The target was the LysR family transcriptional regulator substrate-binding protein of Lactobacillus delbrueckii.

Target sequence: MQRYQYVLVVAEDSPLAQLDEIRIAQIKDTPLIMRHKHFLSRTSLDRLFAKTGFQPTKKLIVDNIDATLQLVRQGMGVSYLMDIAVENVPGIKAIPLVPSQRSYCYSSLGIRENFIPNEVQKQYLEILKKNQDLN

Starting nanobody, numbered sequentially along the chain: QVQLQESGGGVVGPGGSLRLACAFSGRTSSILLVAWFRQTPGEERDFVAAIMWDDGSTSYGDFVEGRFTITRDNAKNTVNLQMNFLKPEDTADYYCAAAAPTPAGGYKSYWGQGTQVTVSS

A model of the two together, with the target as the first chain:
């Protein structure tokens, strides 16, 4: 069983990169780069919005993970991704949320979310495959 | 600090071409990154293309499939999106966005008003 954490990803030189942990409301003035509703990270993020009442007003919907990381690295905004998506990515720092706002994904065939289309499963498996190649 | 204005949208037949432009004004010398996005009614925006201001590197959404090209024109203070082999599914409002520094020491994205692209027979 492999556990992955959803984290905020920021440019390494962002003032936000100095924080040990962050509340979702602290990014209210920063563009939030979000994935489409079909992705696991998006489902987790929407649940966080519902739980906290936080409503992003400066959000950017980005489909392509590589384009998302490029935008974050260059200071377009912040994103919410699984920690494995940014492992060993230069110029990007993963910042955990405060404990009450943390969310996890477990890598087990019995835990896959069946509410998400096969496209989401494909994206998730590609991320895991890429990280396994780096190990 | 940075103002953006899109242009070049319009109506074109399938297989046609359009060239979108994003014009910048204000503190344009501090722009870090520009991106194009598109949105159809009733759906969320989709990422189309981005260009890095410093080194000129680009990134595209997978569905672009080599049909679109993002370029920068420093003399005109614009970023262009050349769109070839247009399909009805490319019909959307197209927006440009730029990341630029703020006086508070951070940065923010700046957006244009959008330009409509309609591909119809």
């Amino acid at each position: 069983m492999q556990r992955y954490q959803y984290v905020l990803v920021v440019a390494e030189d962002s003032p936000l990169a100095q924080l040990d942990e962050i509340r979702i409301a602290q990014i209210k003035d920063t563009p939030l780069i979000m994935r489409h509703k079909h992705f696991l990270s998006r489902t987790s993020l929407d649940r966080l919005f519902a739980k906290t009442g936080f409503q992003p007003t400066k959000k950017l919907i980005v489909d392509n993970i590589d384009a998302t990381l490029q935008l974050v690295r260059q200071g377009m905004g912040v994103s919410y991704l699984m920690d494995i998506a940014v492992e060993n990515v230069p110029g990007i720092k993963a910042i955990p949320l405060v404990p009450s706002q943390r969310s996890y994904c477990y890598s087990s065939l019995g835990i896959r979310e069946n509410f998400i289309p096969n496209e989401v499963q494909k994206q998730y498996l590609e991320i895991l495959k890429k990280n396994q190649d780096l190990n | 600090q940075v103002q953006l204005q899109e242009s070049g949208g319009g109506v074109v037949g399938p297989g046609g071409s359009l060239r979108l432009a994003c014009a910048f004004s204000g503190r344009t010398s501090s722009i870090l990154l520009v991106a194009w996005f598109r949105q159809t009614p009733g759906e969320e925006r989709d990422f189309v293309a981005a260009i890095m201001w410093d080194d000129g590197s680009t990134s595209y959404g997978d569905f672009v499939e080599g049909r679109f090209t993002i370029t920068r024109d420093n003399a005109k203070n614009t970023v262009n999106l050349q769109m070839n082999f247009l399909k009805p599914e490319d019909t959307a409002d197209y927006y440009c966005a730029a990341a630029a520094p703020t006086p508070a020491g951070g940065y923010k994205s700046y957006w244009g008003q959008g330009t409509q692209v309609t591909v119809s027979s």

All structures and binding outcomes came from building and evaluating computer models, and none was measured.

The first mutant combined S59L in the binder's CDR2 with Y107N in CDR3. The starting design had no reliable pose, so neither original residue had a known partner. The pair was predicted to be neutral for binding. The mutant also lacked a reliable pose, and the starting design remained the incumbent, the best design so far.

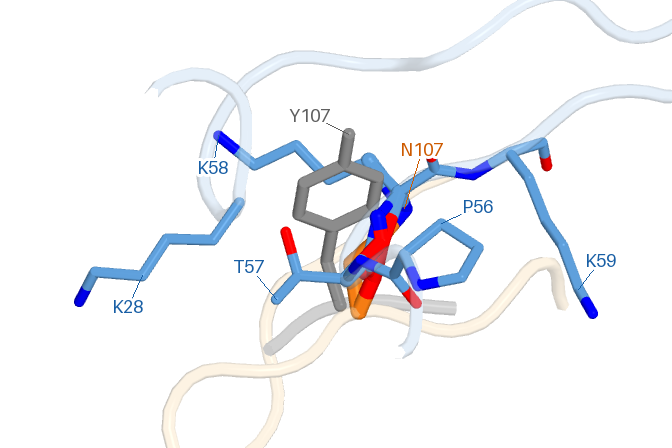
Y107N near target K28 and P56 to K59, with the old binder laid onto the new pose, the old side chain gray, the new one orange and target residues blue. Each close-up shows one of several predicted models, with close polar atoms joined by dashes; only those that persist from model to model count as bonds in the text.

Next came L33F in CDR1 and M52H in CDR2, again at positions without established contacts. The binder carrying them roughly matched the incumbent in predicted binding. The two rings produced no definite placement and were dropped.

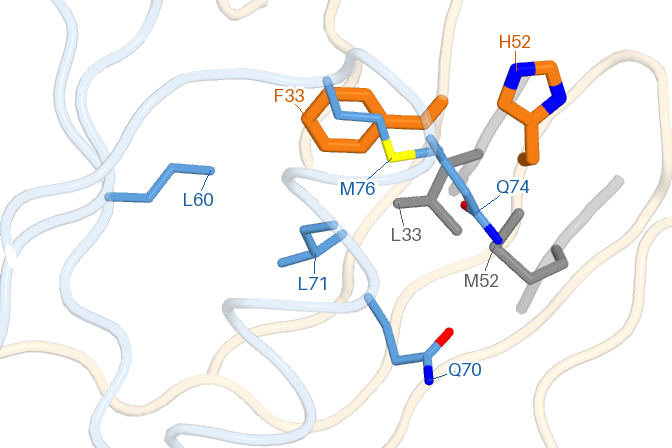
L33F and M52H with target L60, Q70, L71, Q74 and M76.

L33I, S57D and S109A altered an unplaced residue in each CDR. With these in place, modelled binding stayed about level. The pose was still uncertain, so the result said little about any of the three side chains.

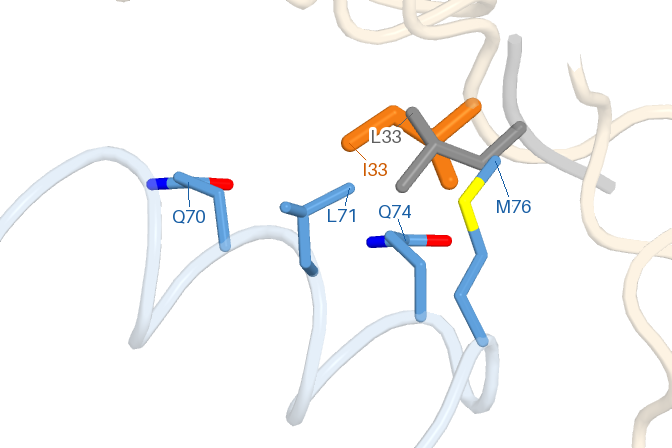
L33I with target Q70, L71, Q74 and M76.

S59R in CDR2 and A97K in CDR3 put long, positive side chains in place of small ones with no known partners. With the incumbent as the baseline, they lowered predicted affinity. No dependable contacts emerged to explain the decline.

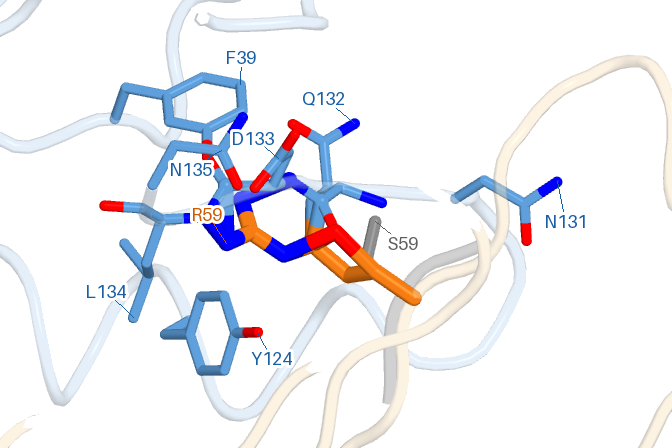
S59R near target F39, Y124 and N131 to N135, with the old binder laid onto the new pose.

L33I was then paired with S59N, conservative changes to two residues that still had no assigned contacts. The pair amounted to a neutral change in computed binding. The binder's placement remained unresolved, and neither change was kept.

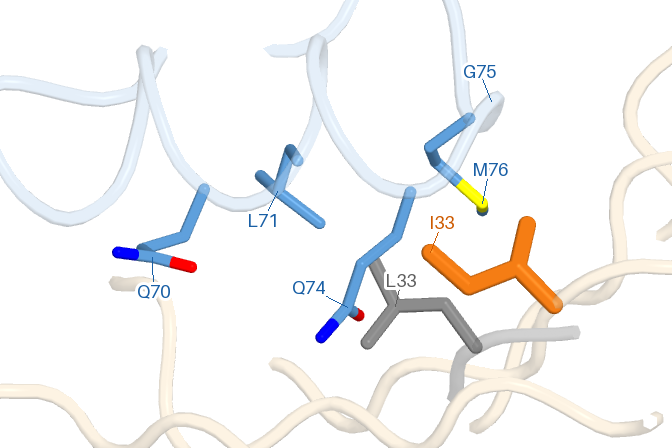
L33I with target Q70, L71, Q74, G75 and M76.

The next mutant carried M52A in CDR2 and A104G and S109Y in CDR3, all at positions with no established partners. It was predicted to outperform the incumbent by a wide margin, and it took its place. A credible pose now appeared. The binder's Y109 packed against target P31 and M76 and hydrogen-bonded to the backbone of target G75. Its A52 only grazed target Q70 and Q74, and G104 grazed target P15. An aromatic ring suits a nonpolar patch of proline and methionine, so the tyrosine was a plausible anchor, although the two trimmed side chains may also have helped the binder settle.

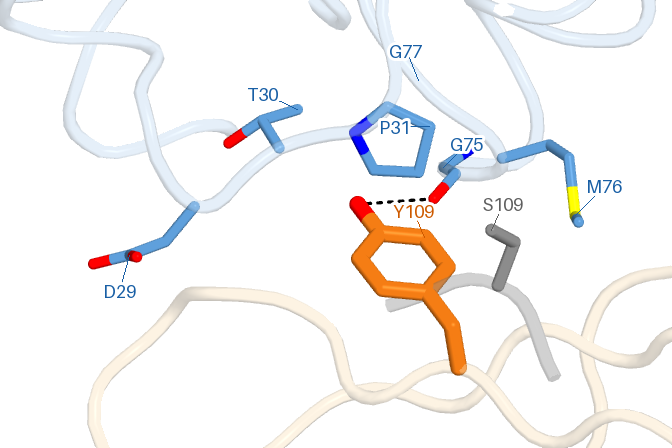
S109Y with target D29, T30, P31, G75, M76 and G77.

D54N and T58A in CDR2 were tested with Y109P. The binder's D54 and T58 had lightly touched target Q74 and Q70, respectively, while Y109 lay on target P31 and M76. With these changes in place, predicted binding fell steeply. The pose was no longer reliable. Losing the tyrosine seemed the likeliest cause, since proline has neither its broad face nor its hydroxyl and also constrains the backbone.

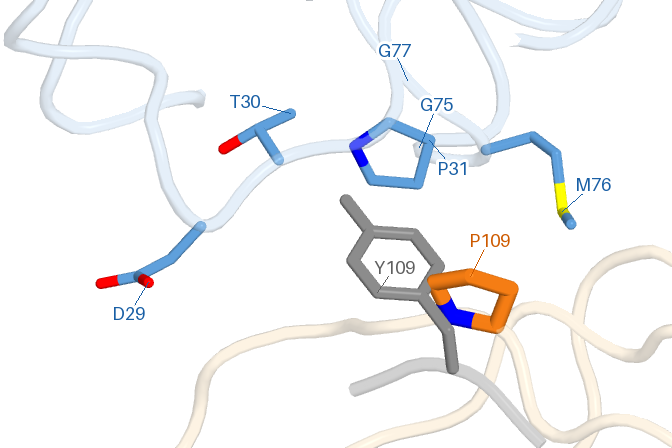
Y109P with target D29 to P31 and G75 to G77, the mutant laid onto the earlier design's pose.

A35K in CDR1 came with A99I and Y107L in CDR3. The binder's A35 had brushed target L71, and A99 had packed on target M76. Its Y107 had hydrogen-bonded to target D13 and rested on target S14 and G75. Relative to the incumbent, the changes greatly lowered predicted affinity. No definite pose survived. Lysine may have brought a charge against nonpolar surface, isoleucine may have crowded the methionine, and leucine could not supply the tyrosine's hydrogen bond.

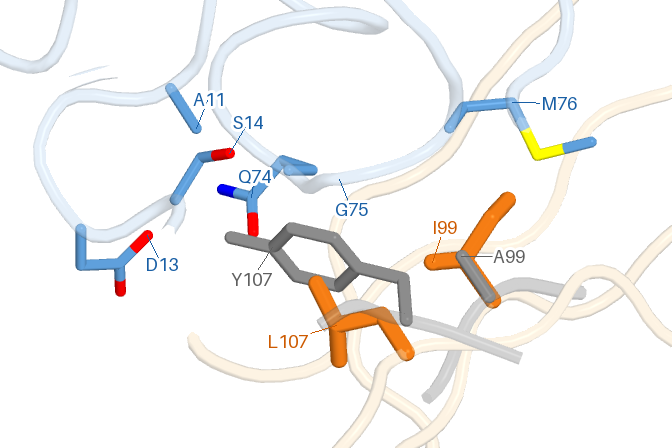
Y107L and A99I with target A11, D13, S14, Q74, G75 and M76, the mutant laid onto the earlier design's pose.

A52M and G104F enlarged two binder residues that had just reached the target, the first at Q70 and Q74 and the second at P15. The pair was a large downgrade to predicted binding. The restored M52 packed on both glutamines and the binder's D54 gained a hydrogen bond to target Q74, but F104 found no steady partner. Meanwhile, framework D62 lost its packing on target N64, and framework F63 lost its backbone hydrogen bond to target D63. The added bulk may have shifted the binder, gaining local contact at the expense of a more distant part of the interface.

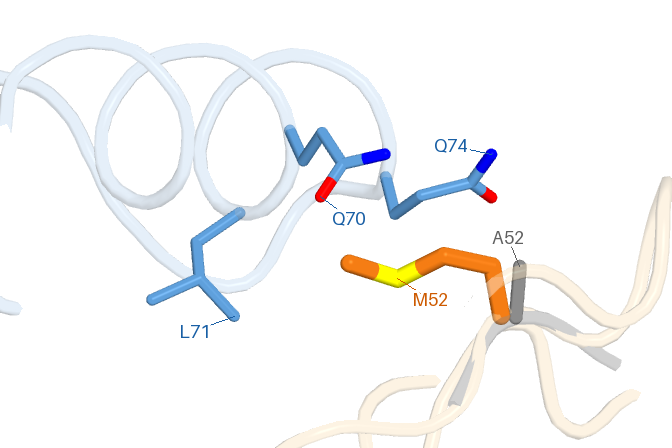
A52M with target Q70, L71 and Q74.

S57D and T58D placed adjacent carboxylates in CDR2. The binder's S57 had hydrogen-bonded to target Q70 through both backbone and side chain, while T58 only skimmed that residue. This mutant fell far short of the incumbent in modelled binding. Its pose became uncertain. Charged groups are costly to strip of water, and a neutral glutamine probably offered too little compensation.

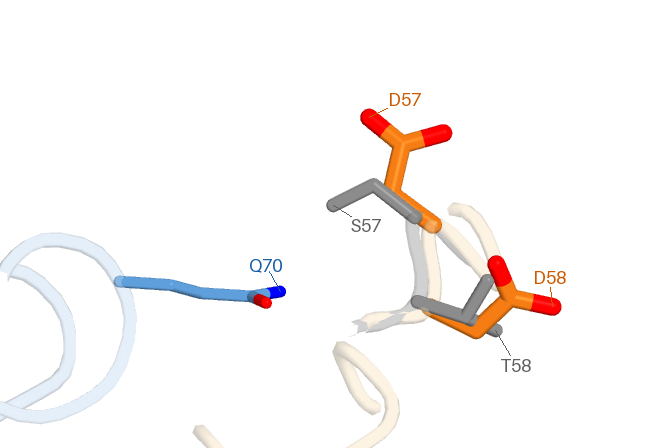
S57D and T58D with target Q70, the mutant laid onto the earlier design's pose.

A99S and P101R both lay in CDR3, where A99 had packed on target M76 and P101 had made no steady contact. With these in place, predicted binding rose, and the mutant became the incumbent. The binder's S99 packed on target G75 and M76 and hydrogen-bonded to the backbone of target Q74, while R101 formed a salt bridge with target D13. Serine added a polar bond with little extra volume, and arginine reached a complementary charge. Together they apparently outweighed the loss of the bond from the binder's Y109 to target G75.

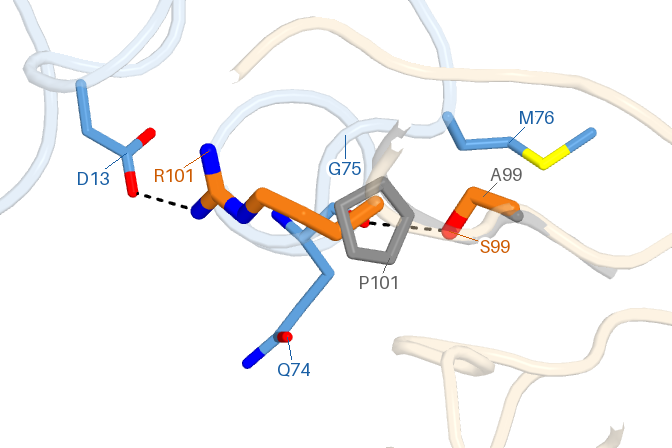
A99S and P101R with target D13, Q74, G75 and M76.

The following mutant carried A97Y and Y107Q. The binder's A97 had made slight contact with target M76, and Y107 had engaged target D13, S14 and G75. Against the incumbent, the pair sharply lowered computed affinity. The new Y97 packed on target L60 and M76, but Q107 retained only target G75. Other contacts rearranged: binder D46 gained a hydrogen bond to target H36, for example, while binder S57 lost its backbone bond to target Q70. The ring at 97 may have displaced the binder, and glutamine, though polar, did not reproduce the tyrosine's bond to target D13.

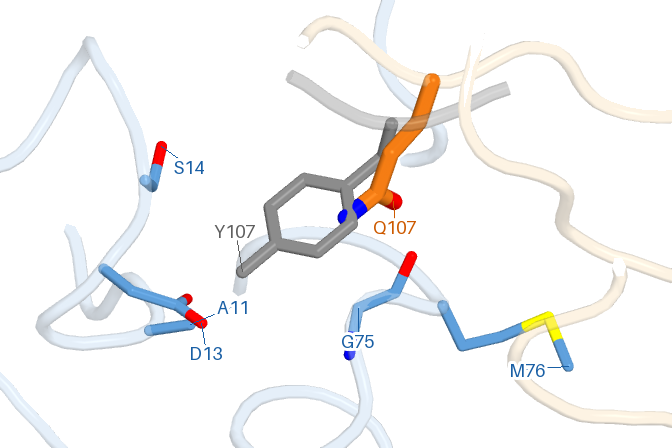
Y107Q with target A11, D13, S14, G75 and M76.

G106L and Y109A exchanged a CDR3 glycine at the edge of target P15 and the tyrosine that covered target P31 and M76. They were a severe downgrade to predicted binding. The binder again lost its defined placement. As with proline at 109, removal of the ring was a likely reason, though the leucine could have contributed.

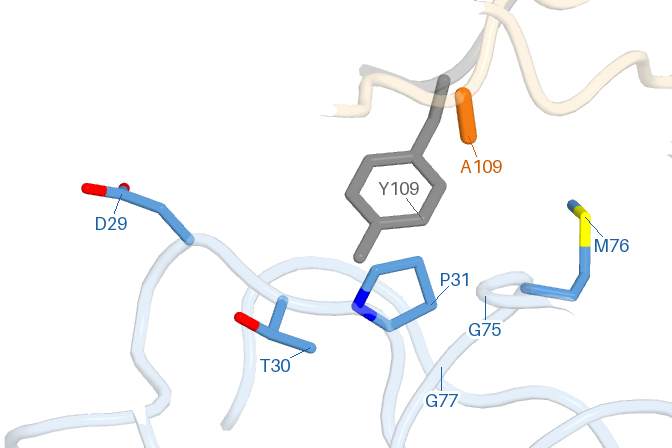
Y109A with target D29 to P31 and G75 to G77, the mutant laid onto the earlier design's pose.

T58S and G106I altered binder residues in marginal contact with target Q70 and P15, respectively. The binder carrying them about equalled the incumbent in predicted binding and was not kept. Its S58 still skimmed target Q70, I106 had no steady partner, and R101 gained packing and a backbone hydrogen bond at target D13. Tolerance of a bulky residue at 106 suggested that Y109A had been the more damaging change in the preceding mutant.

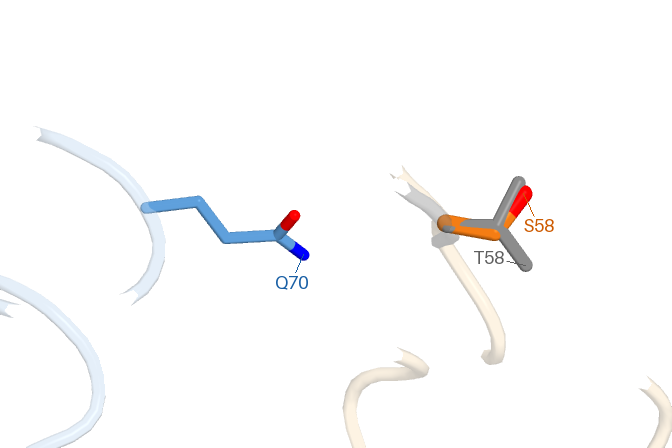
T58S with target Q70.

L33F was next combined with S57T. The binder's L33 had nestled among target Q70, L71, Q74 and M76, and S57 had hydrogen-bonded to target Q70. With these changes in place, modelled binding fell. F33 reached the same partners as leucine, whereas T57 lost the hydrogen bonding. Binder Y109 regained its bond to target G75, but binder L32 and S99 lost packing on target Q74 and G75, respectively. Either the larger ring or threonine's extra methyl group could have disturbed a close fit against the target helix.

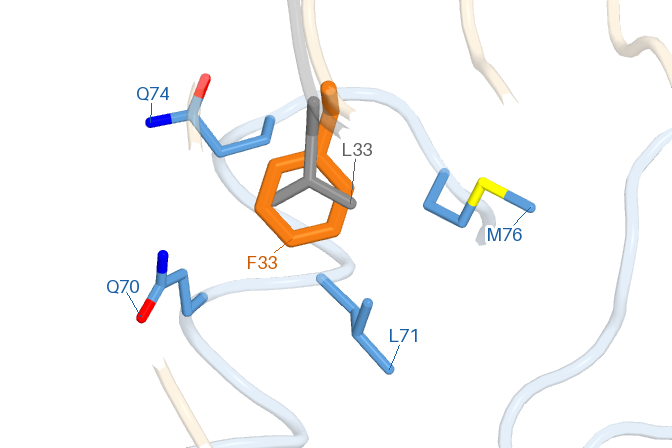
L33F with target Q70, L71, Q74 and M76.

L32R in CDR1 was paired with S59N. The binder's L32 had packed on target Q74, while S59 had packed on target A67 and hydrogen-bonded to target Q70. With the incumbent as the baseline, the pair raised predicted affinity, and both changes were carried forward. R32 formed a salt bridge with target D13 and a hydrogen bond with target Q74. N59 kept the serine's contacts and added packing on target Q70. Binder A52 and D54 also engaged target Q74 more closely, although binder Y107 left target S14. The longer polar side chains probably suited this surface of amides and carboxylate, but their separate shares were unknown.

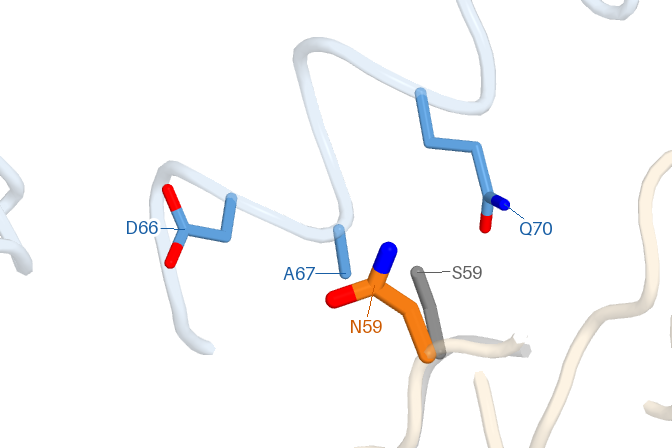
S59N with target D66, A67 and Q70.

R32K and G105F replaced the binder arginine that bridged target D13 and Q74 and a CDR3 glycine that grazed target D13, S14 and P15. The pair was roughly neutral for predicted binding, and the incumbent stood. K32 only brushed target Q74, F105 made no steady contact, and binder Y107 gained packing on target D13. The salt bridge from position 32 thus appeared dispensable, perhaps because binder R101 already paired with the same aspartate.

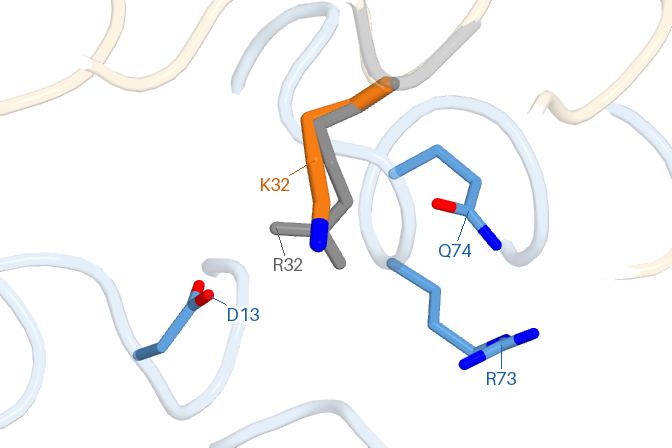
R32K with target D13, R73 and Q74.

D54Y, S99G and Y109F each removed a polar group from its place. The binder's D54 had hydrogen-bonded to target Q74, S99 had bonded to that residue's backbone and packed on target G75 and M76, and Y109 had covered target T30, P31 and M76. The mutant underperformed the incumbent in computed binding. Y54 found no steady partner, G99 only grazed target M76, and framework W111 lost its packing there. F109 still lay on target P31 and M76 and also reached target L60, so the lost bonds to target Q74 and the looser packing seemed likelier causes than the missing tyrosine hydroxyl.

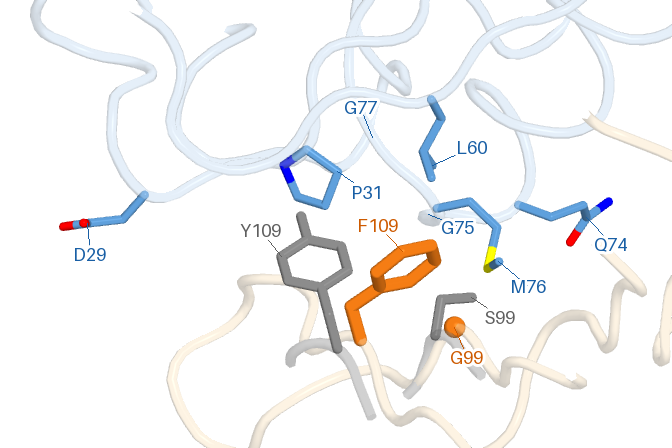
Y109F and S99G with target D29, P31, L60 and Q74 to G77.

The best design overall therefore carried L32R, M52A, S59N, A99S, P101R, A104G and S109Y. It had a well-defined modelled interface and was predicted to bind far better than the starting nanobody.

Final sequence: QVQLQESGGGVVGPGGSLRLACAFSGRTSSIRLVAWFRQTPGEERDFVAAIAWDDGSTNYGDFVEGRFTITRDNAKNTVNLQMNFLKPEDTADYYCAASARTPGGGYKYYWGQGTQVTVSS

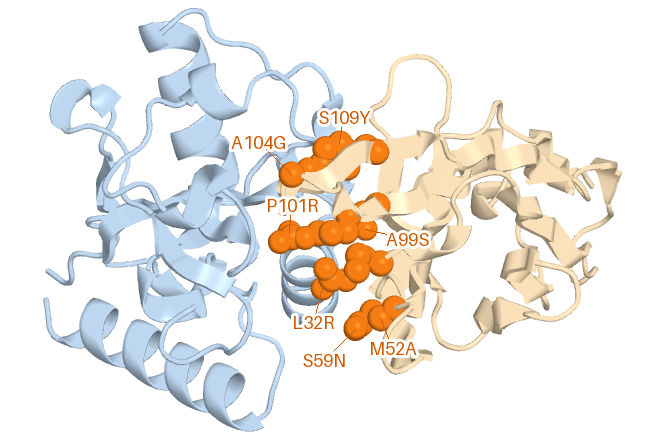
The whole final complex, with the target pale blue, the binder pale orange and the side chains that differ from the start as orange spheres.

The predictions favored a binder that covered the target's nonpolar patch and met the polar groups around it. An aromatic ring at binder 109 lay on target P31 and M76, supported at M76 by L33, A97, S99 and W111. Target Q70 and Q74 were best served by compact hydrogen-bonding side chains, namely binder D54, S57, N59 and S99. Target D13 was met by tyrosine at 107 and arginine at 101, with a second arginine at 32 apparently optional. The framework completed the interface: binder R45 and F47 made backbone hydrogen bonds to target I61 in a strand, and binder Y60, D62 and F63 engaged the loop at target D63 and N64, though these binder positions were never varied.

The predictions disfavored mutants that removed the ring at binder 107 or 109, placed adjacent acids at 57 and 58, or added bulk at 35, 52, 97, 99 or 104, while the peripheral positions 105 and 106 accepted large residues. Because changes always came in groups, these preferences remained inferences. On the whole, the models favored small residues where the fit was already close, and longer polar ones where a partner lay within reach.